Substitutions in a nanobody against a DUF1905 domain-containing protein

The target is a DUF1905 domain-containing protein from Actinomycetes.

Target sequence: MPTFTAEIHRFPGPGGWHYVPVPPETADHFAPGMTRVAARIGATHWATSLLPKGDGTRFLALKAAVRKSEGLHEGDVVTVELEPGHRGG

Starting nanobody, numbered sequentially along the chain: EVQLVESGGGLVQPGGSLRLSCAASGGTISTSIVGWFRQAPGKEREFVAAIIVPVGGTAYADSVKGRFTISADNSKNTAYLQMNSLKPEDTAVYYCAKLDADNNYDWGQGTLVTVSS

A model of the two together, with the target as the first chain:
Amino acid sequence: MPTFTAEIHRFPGPGGWHYVPVPPETADHFAPGMTRVAARIGATHWATSLLPKGDGTRFLALKAAVRKSEGLHEGDVVTVELEPGHRGG
Amino acid sequence: EVQLVESGGGLVQPGGSLRLSCAASGGTISTSIVGWFRQAPGKEREFVAAIIVPVGGTAYADSVKGRFTISADNSKNTAYLQMNSLKPEDTAVYYCAKLDADNNYDWGQGTLVTVSS
């Protein structure tokens, strides 16, 4: 089960997303492009996606509910576990 | 509620061009990621292209890189897929998807592109 550590960043502008960059060696375990995954930080599991950033790397968005559950803020360093997402309907 | 409407599909000869549009209503694309996917008969839906609208970053599947260009126009709340040098293997129903920061996907109904002599 791929695991990585990353710093939480935020895209500029209003409504800017919180995200973590995913190291290429971790991202390469998953199909390219926009790919569904299951993620875990601490005790919180959620369905999400590996998303292309435009520079050849991918990232994960950290939605507000996950950040609230784990007390996460921009600049925090987190450990993330990834596994293949279930094919959703 | 968010609705996405694809348009611009049709029949085109190999080597031709088409421009697909994905017009959004009920929500803005300016804070979203917009993606294009396609599904050919008998095949699984595959990723084609994405744009991170707030920052302008783009990504493409290897099979379309250099031939297709994704863009967005915030003033029209619309994303576009310019498809050049079309090949028969590009024949598919093309779907746009809008993804917000909370991992909510919205999908269009699709537009058919047929590349045939």
């Amino acid at each position: 089960m791929p695991t990585f550590t990353a710093e939480i960043h935020r895209f500029p502008g209003p409504g800017g997303w919180h995200y973590v960059p995913v190291p290429p060696e971790t991202a390469d375990h998953f199909a390219p492009g926009m790919t569904r995954v299951a993620a875990r930080i601490g005790a919180t599991h959620w369905a999400t996606s590996l998303l292309p950033k435009g520079d050849g790397t991918r990232f994960l968005a950290l939605k507000a509910a996950v950040r609230k559950s784990e007390g996460l803020h921009e600049g925090d360093v987190v450990t993330v576990e990834l596994e293949p997402g279930h094919r959703g309907g | 509620e968010v609705q996405l409407v694809e348009s611009g599909g049709g029949l085109v000869q190999p080597g031709g061009s088409l421009r697909l549009s994905c017009a959004a209503s009920g929500g803005t694309i300016s804070t979203s990621i917009v993606g294009w996917f396609r599904q050919a008969p008998g095949k699984e839906r595959e990723f084609v292209a994405a744009i991170i609208v707030p920052v302008g970053g783009t990504a493409y599947a290897d099979s379309v890189k250099g031939r297709f260009t994704i863009s967005a126009d915030n003033s029209k709340n619309t994303a576009y897929l310019q498809m050049n040098s079309l090949k028969p293997e590009d024949t598919a129903v093309y779907y746009c998807a809008k993804l917000d920061a909370d991992n909510n996907y919205d999908w269009g109904q699709g537009t058919l592109v047929t590349v045939s002599s």

All the structures and outcomes described here come from computation, not from experimental measurement.

The first design changes the binder's glycine 57 to tryptophan, in CDR2, and is predicted to stabilize the complex. Glycine only grazes the target's Lys53 and Gly54, whereas the indole lies against target Phe11 and Lys53. A broad ring suits both a phenyl group and the aliphatic stem of a lysine, which probably explains the gain. Binder Thr31 also picks up target Pro14, and binder Phe47 reaches target Pro52. This becomes the working design.

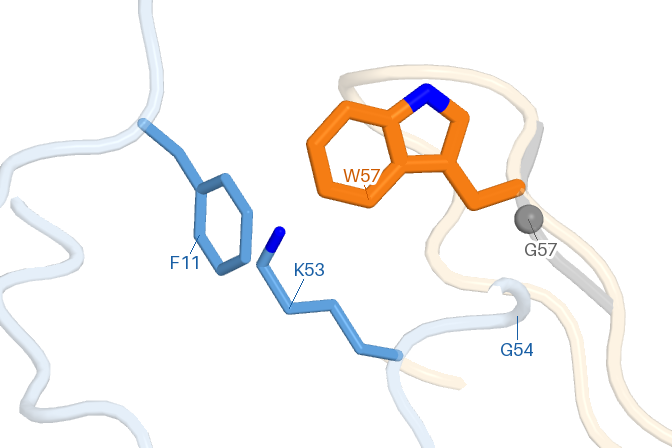
Glycine 57 to tryptophan, with the old residue in gray, the new side chain in orange and target Phe11, Lys53 and Gly54 in blue. These views use one predicted model apiece and draw its polar contacts as dashes; the text counts only contacts that most of the models share.

Changing glycine 35 to tyrosine, in CDR1, lowers predicted affinity. Where glycine hardly meets target Met34, tyrosine contacts Met34, Leu51 and Pro52 and hydrogen bonds to the Pro52 backbone. However, the binder shifts, and its Thr31 loses target Pro14 and Gly15 along with a backbone hydrogen bond to Trp17. The ring seems to make room for itself at the expense of the rest of the interface. Gly35 stays.

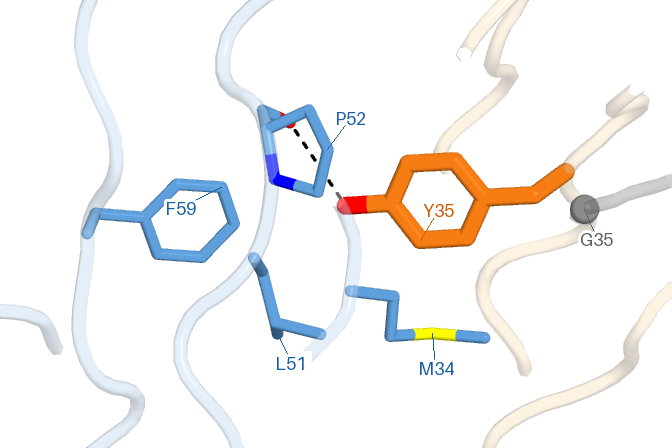
Glycine 35 to tyrosine, with target Met34, Leu51, Pro52 and Phe59.

Back in CDR2, tryptophan 57 to tyrosine is predicted to be tolerated, with little net change. Tyrosine keeps the contacts with target Phe11 and Lys53, although binder Thr31 loses target Pro14 and Gly15. A smaller aromatic ring can apparently do much the same job. The working design retains Trp57.

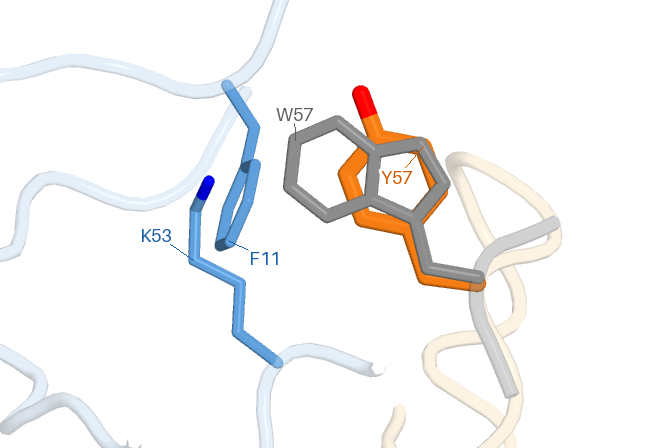
Tryptophan 57 to tyrosine, beside target Phe11 and Lys53.

In CDR3, asparagine 103 to aspartate outperforms the working design in silico. Asparagine rests against target Thr48 and hydrogen bonds to Ser49 and the backbone of Ala47. Aspartate instead hydrogen bonds to Thr48 and contacts target Lys63, which the binder's neighboring Asp102 gives up. A carboxylate near a lysine is a plausible benefit, though the hydrogen bonds change too, so charge may not be the cause. Asp103 is carried forward alongside Trp57.

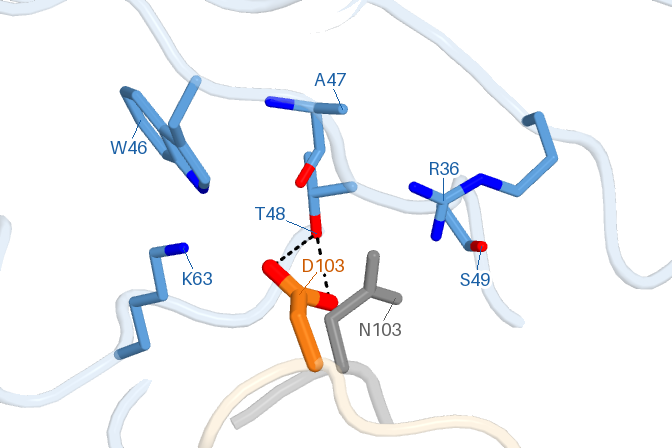
Asparagine 103 to aspartate, with target Ala47, Thr48, Ser49 and Lys63 among the residues shown.

Next door in the same loop, aspartate 102 to tryptophan is predicted to be severely damaging. The aspartate makes only glancing contact with target Lys63 and Ala64, and tryptophan settles against Lys63, so the contacts do not explain the loss. Removing a negative charge near the lysine, or burdening the loop with a large hydrophobic group, could be responsible. Asp102 is kept.

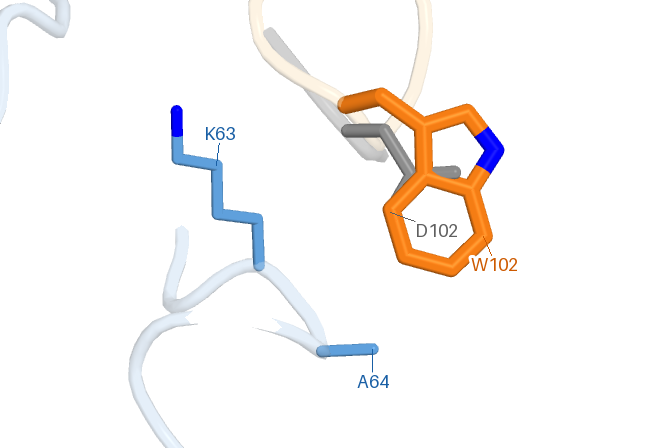
Aspartate 102 to tryptophan, near target Lys63 and Ala64.

The substitution of alanine 101 to tryptophan, also in CDR3, is predicted to destabilize the complex. Both side chains lie against target Trp17, and the added bulk finds no new steady partner. A methyl group may be all that this spot comfortably holds, and the alanine remains.

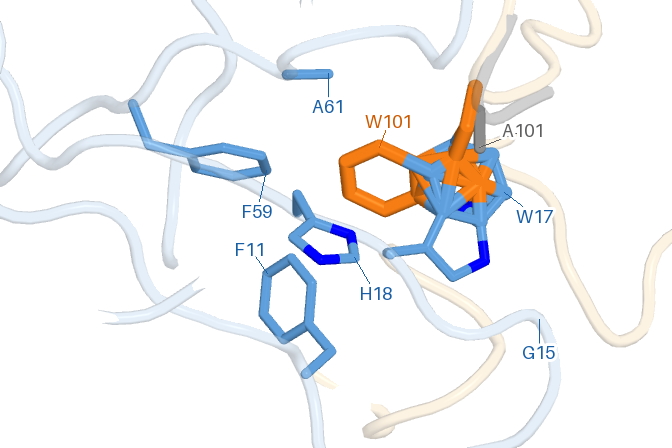
Alanine 101 to tryptophan, with target Trp17 and nearby residues including Phe11, His18 and Phe59.

With serine 32 to phenylalanine, in CDR1, predicted affinity is essentially unchanged. Either residue merely brushes target Trp17. The position appears to be peripheral, giving an aromatic ring little to engage, and the substitution is not adopted.

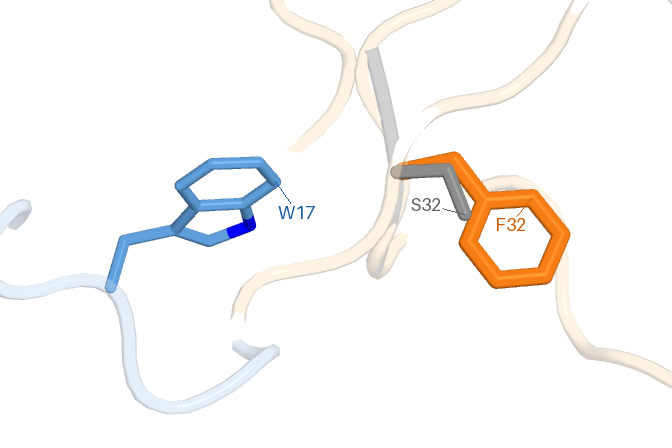
Serine 32 to phenylalanine, with target Trp17.

At the adjacent CDR1 position, isoleucine 33 to valine is predicted to be advantageous. Valine touches the same hydrophobic patch as isoleucine, formed by target Trp17, Met34 and Leu51. The differences appear elsewhere: binder Ala50 gains target Pro52, binder Pro54 gains target Phe11, and binder Trp57 gains target Phe59. Meanwhile the binder's Phe47 and Val55 lose target Pro52 and Pro12, respectively. Trimming one carbon may let CDR2 seat itself better while the patch stays covered. Val33 joins the working design.

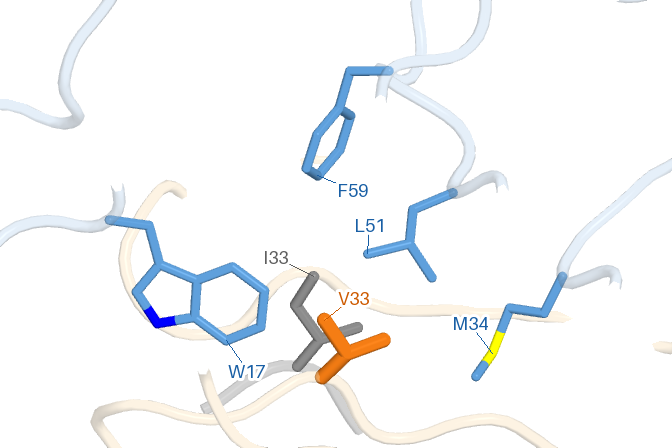
Isoleucine 33 to valine, among target Trp17, Met34, Leu51 and Phe59.

A design with glycine 35 to methionine, in CDR1, underperforms by a wide margin in silico. The new side chain makes fuller contact with target Met34 than glycine does, but binder Val33 loses target Met34 and Leu51, and binder Ala50 also loses Met34. New CDR3 interactions with target Trp17 and Arg36 do not compensate. Taken with the tyrosine result, this suggests that glycine leaves space the surrounding interface needs. Gly35 again stays.

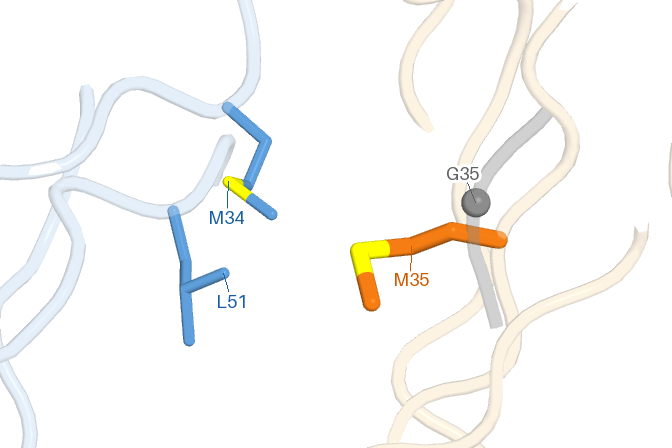
Glycine 35 to methionine, next to target Met34 and Leu51.

Changing aspartate 100 to valine, in CDR3, gives much lower predicted affinity. Aspartate only skims target Trp17, and valine has no consistent contact with the target. Elsewhere, binder Asp103 loses the salt bridge that it makes with target Lys63 in the working design, and binder Pro54 loses target Phe11. The effect looks indirect, perhaps acting through the shape of CDR3. The valine is discarded.

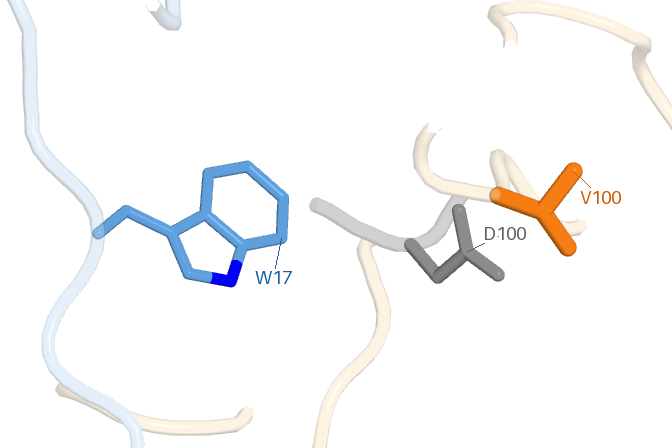
Aspartate 100 to valine, with target Trp17.

In CDR2, valine 55 to isoleucine is predicted to be damaging. Isoleucine keeps valine's contact with target Phe11 and extends to Pro12, but binder Pro54 comes away from Phe11. The longer side chain may nudge the loop off that ring, so the additional partner need not mean a better fit. Val55 is retained.

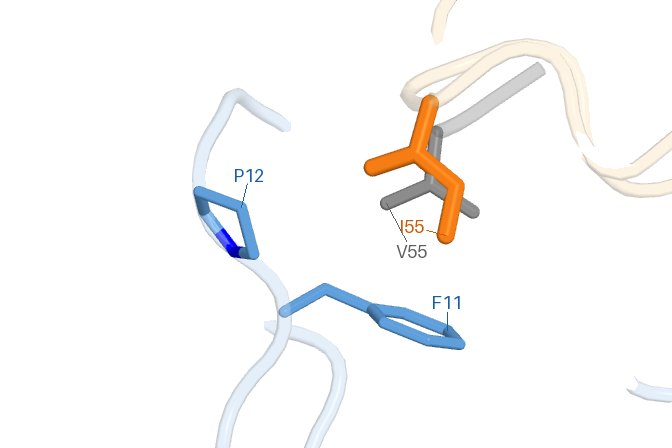
Valine 55 to isoleucine, beside target Phe11 and Pro12.

Reverting aspartate 103 to asparagine in CDR3 is predicted to be about neutral. The salt bridge to target Lys63 and the hydrogen bond to Thr48 disappear, but asparagine lies along target Ala47 and Thr48 and hydrogen bonds to the side chain and backbone of Ser49. Binder Asp102 regains target Lys63, while binder Val33 loses target Leu51. Aspartate's earlier advantage is thus not seen with Val33 present, which suggests that either polar arrangement can serve and the preference depends on context. The working design keeps Asp103.

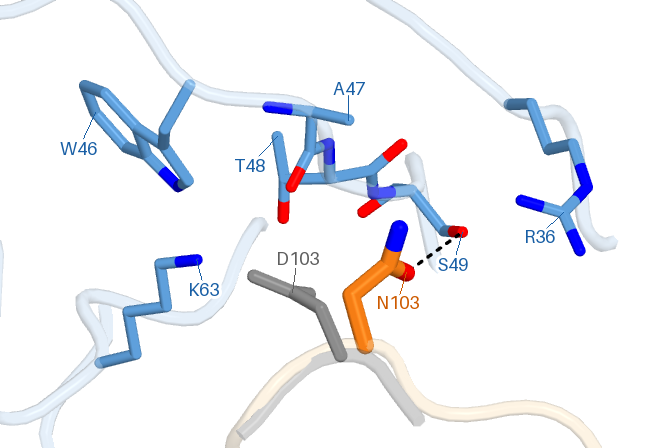
Aspartate 103 to asparagine, with target residues including Ala47, Thr48, Ser49 and Lys63.

The CDR2 substitution tryptophan 57 to isoleucine is predicted to destabilize the complex. Tryptophan spans target Phe11, Lys53 and Phe59, whereas isoleucine reaches only Lys53. The binder's Val33, Ala50 and Pro54 also lose target Leu51, Pro52 and Phe11, respectively. Since tyrosine is tolerated here, the position seems to call for the reach and flat face of an aromatic ring, beyond hydrophobicity alone. Trp57 remains.

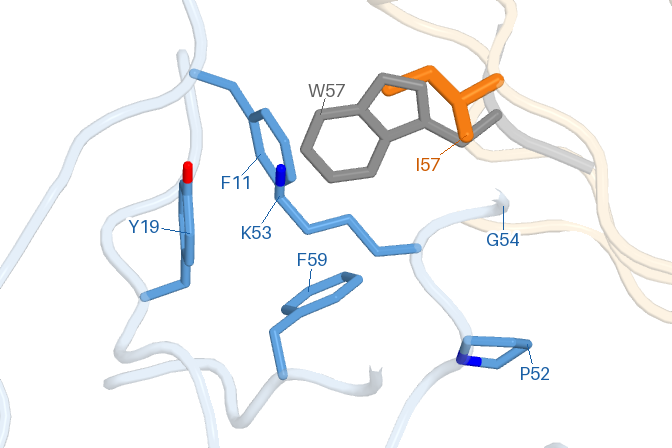
Tryptophan 57 to isoleucine, with target Phe11, Lys53, Phe59 and their neighbors.

With tyrosine 105 to phenylalanine, at the end of CDR3, predicted affinity is lower. The ring still sits against target Met34 and Arg36, but the hydrogen bond to target Ser49 goes with the hydroxyl, and binder Ala50 loses target Met34. The hydroxyl probably helps anchor this side of the interface, and the tyrosine is kept.

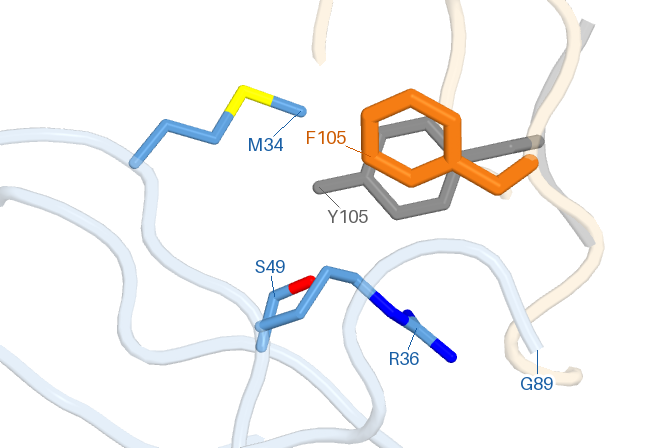
Tyrosine 105 to phenylalanine, with target Met34, Arg36, Ser49 and Gly89.

Taking aspartate 100 to threonine in CDR3 is predicted to destabilize the complex greatly. Aspartate's marginal contact with target Trp17 gives way to no persistent contact at all. The binder's Pro54, Leu99 and Ala101 lose target Phe11, Leu51 and Trp17, respectively, although binder Asp103 gains a backbone hydrogen bond with target Arg36. Threonine and valine are both uncharged and beta-branched, so either the missing carboxylate or the branching could disturb the loop. Asp100 stays.

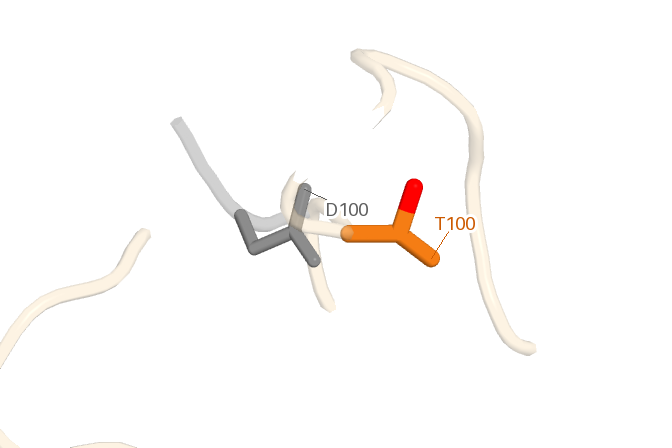
Aspartate 100 to threonine, with the old binder overlaid on the new pose and no target residue near enough to draw.

Changing aspartate 103 to phenylalanine in CDR3 makes the design underperform markedly in silico. The ring touches target Thr48, Ala61 and Lys63, but it can form neither the hydrogen bond to Thr48 nor the salt bridge to Lys63. Because neutral asparagine is tolerated, lost hydrogen bonding or excess bulk is a likelier cause than lost charge alone. The phenylalanine is not carried forward.

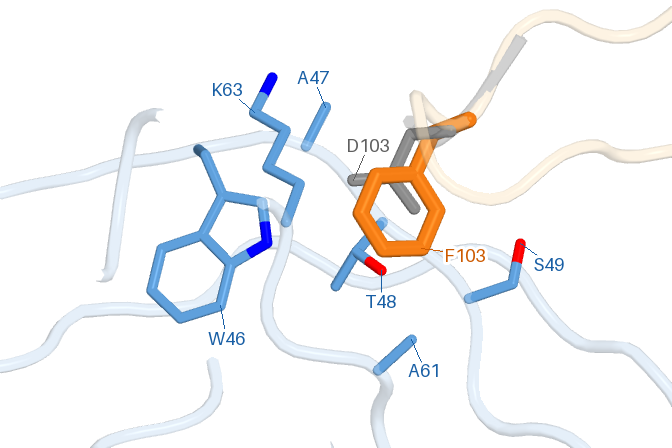
Aspartate 103 to phenylalanine, with target residues including Thr48, Ala61 and Lys63.

The best design overall combines glycine 57 to tryptophan, asparagine 103 to aspartate and isoleucine 33 to valine. It far outperforms the starting nanobody in silico, and its interface is modelled with confidence.

Final sequence: EVQLVESGGGLVQPGGSLRLSCAASGGTISTSVVGWFRQAPGKEREFVAAIIVPVGWTAYADSVKGRFTISADNSKNTAYLQMNSLKPEDTAVYYCAKLDADDNYDWGQGTLVTVSS

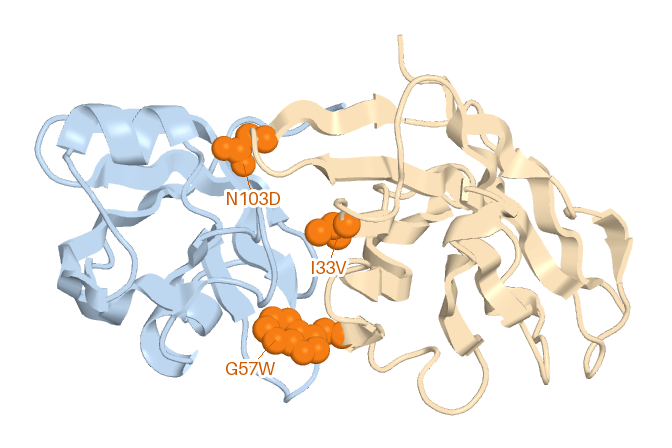
The whole final complex, with the target in pale blue, the binder in pale orange and the substituted Val33, Trp57 and Asp103 side chains as orange spheres.

For this target, the predictions favor a close hydrophobic fit around its Trp17, Met34 and Leu51. The binder supplies this with compact side chains at Val33, Ala50 and Ala101, together with Leu99 and the framework's Phe37 and Phe47, while Thr31 adds a backbone hydrogen bond to target Trp17. Facing target Phe11, Lys53 and Phe59, they favor an aromatic residue at binder position 57, supported by Ile52, Pro54 and Val55. Along target Thr48, Ser49 and Lys63, they favor hydrogen-bonding partners: aspartate or asparagine at binder position 103, and tyrosine with its hydroxyl at 105.

The predictions also favor keeping the binder's Gly35, Asp100 and Asp102, which scarcely contact the target but tolerate none of the replacements tried. They argue against added bulk at binder positions 35, 55, 101 and 102, against isoleucine in place of the ring at 57, and against phenylalanine at 103 or 105. A new contact is worth having only if the rest of the modelled interface does not lose more in making room for it.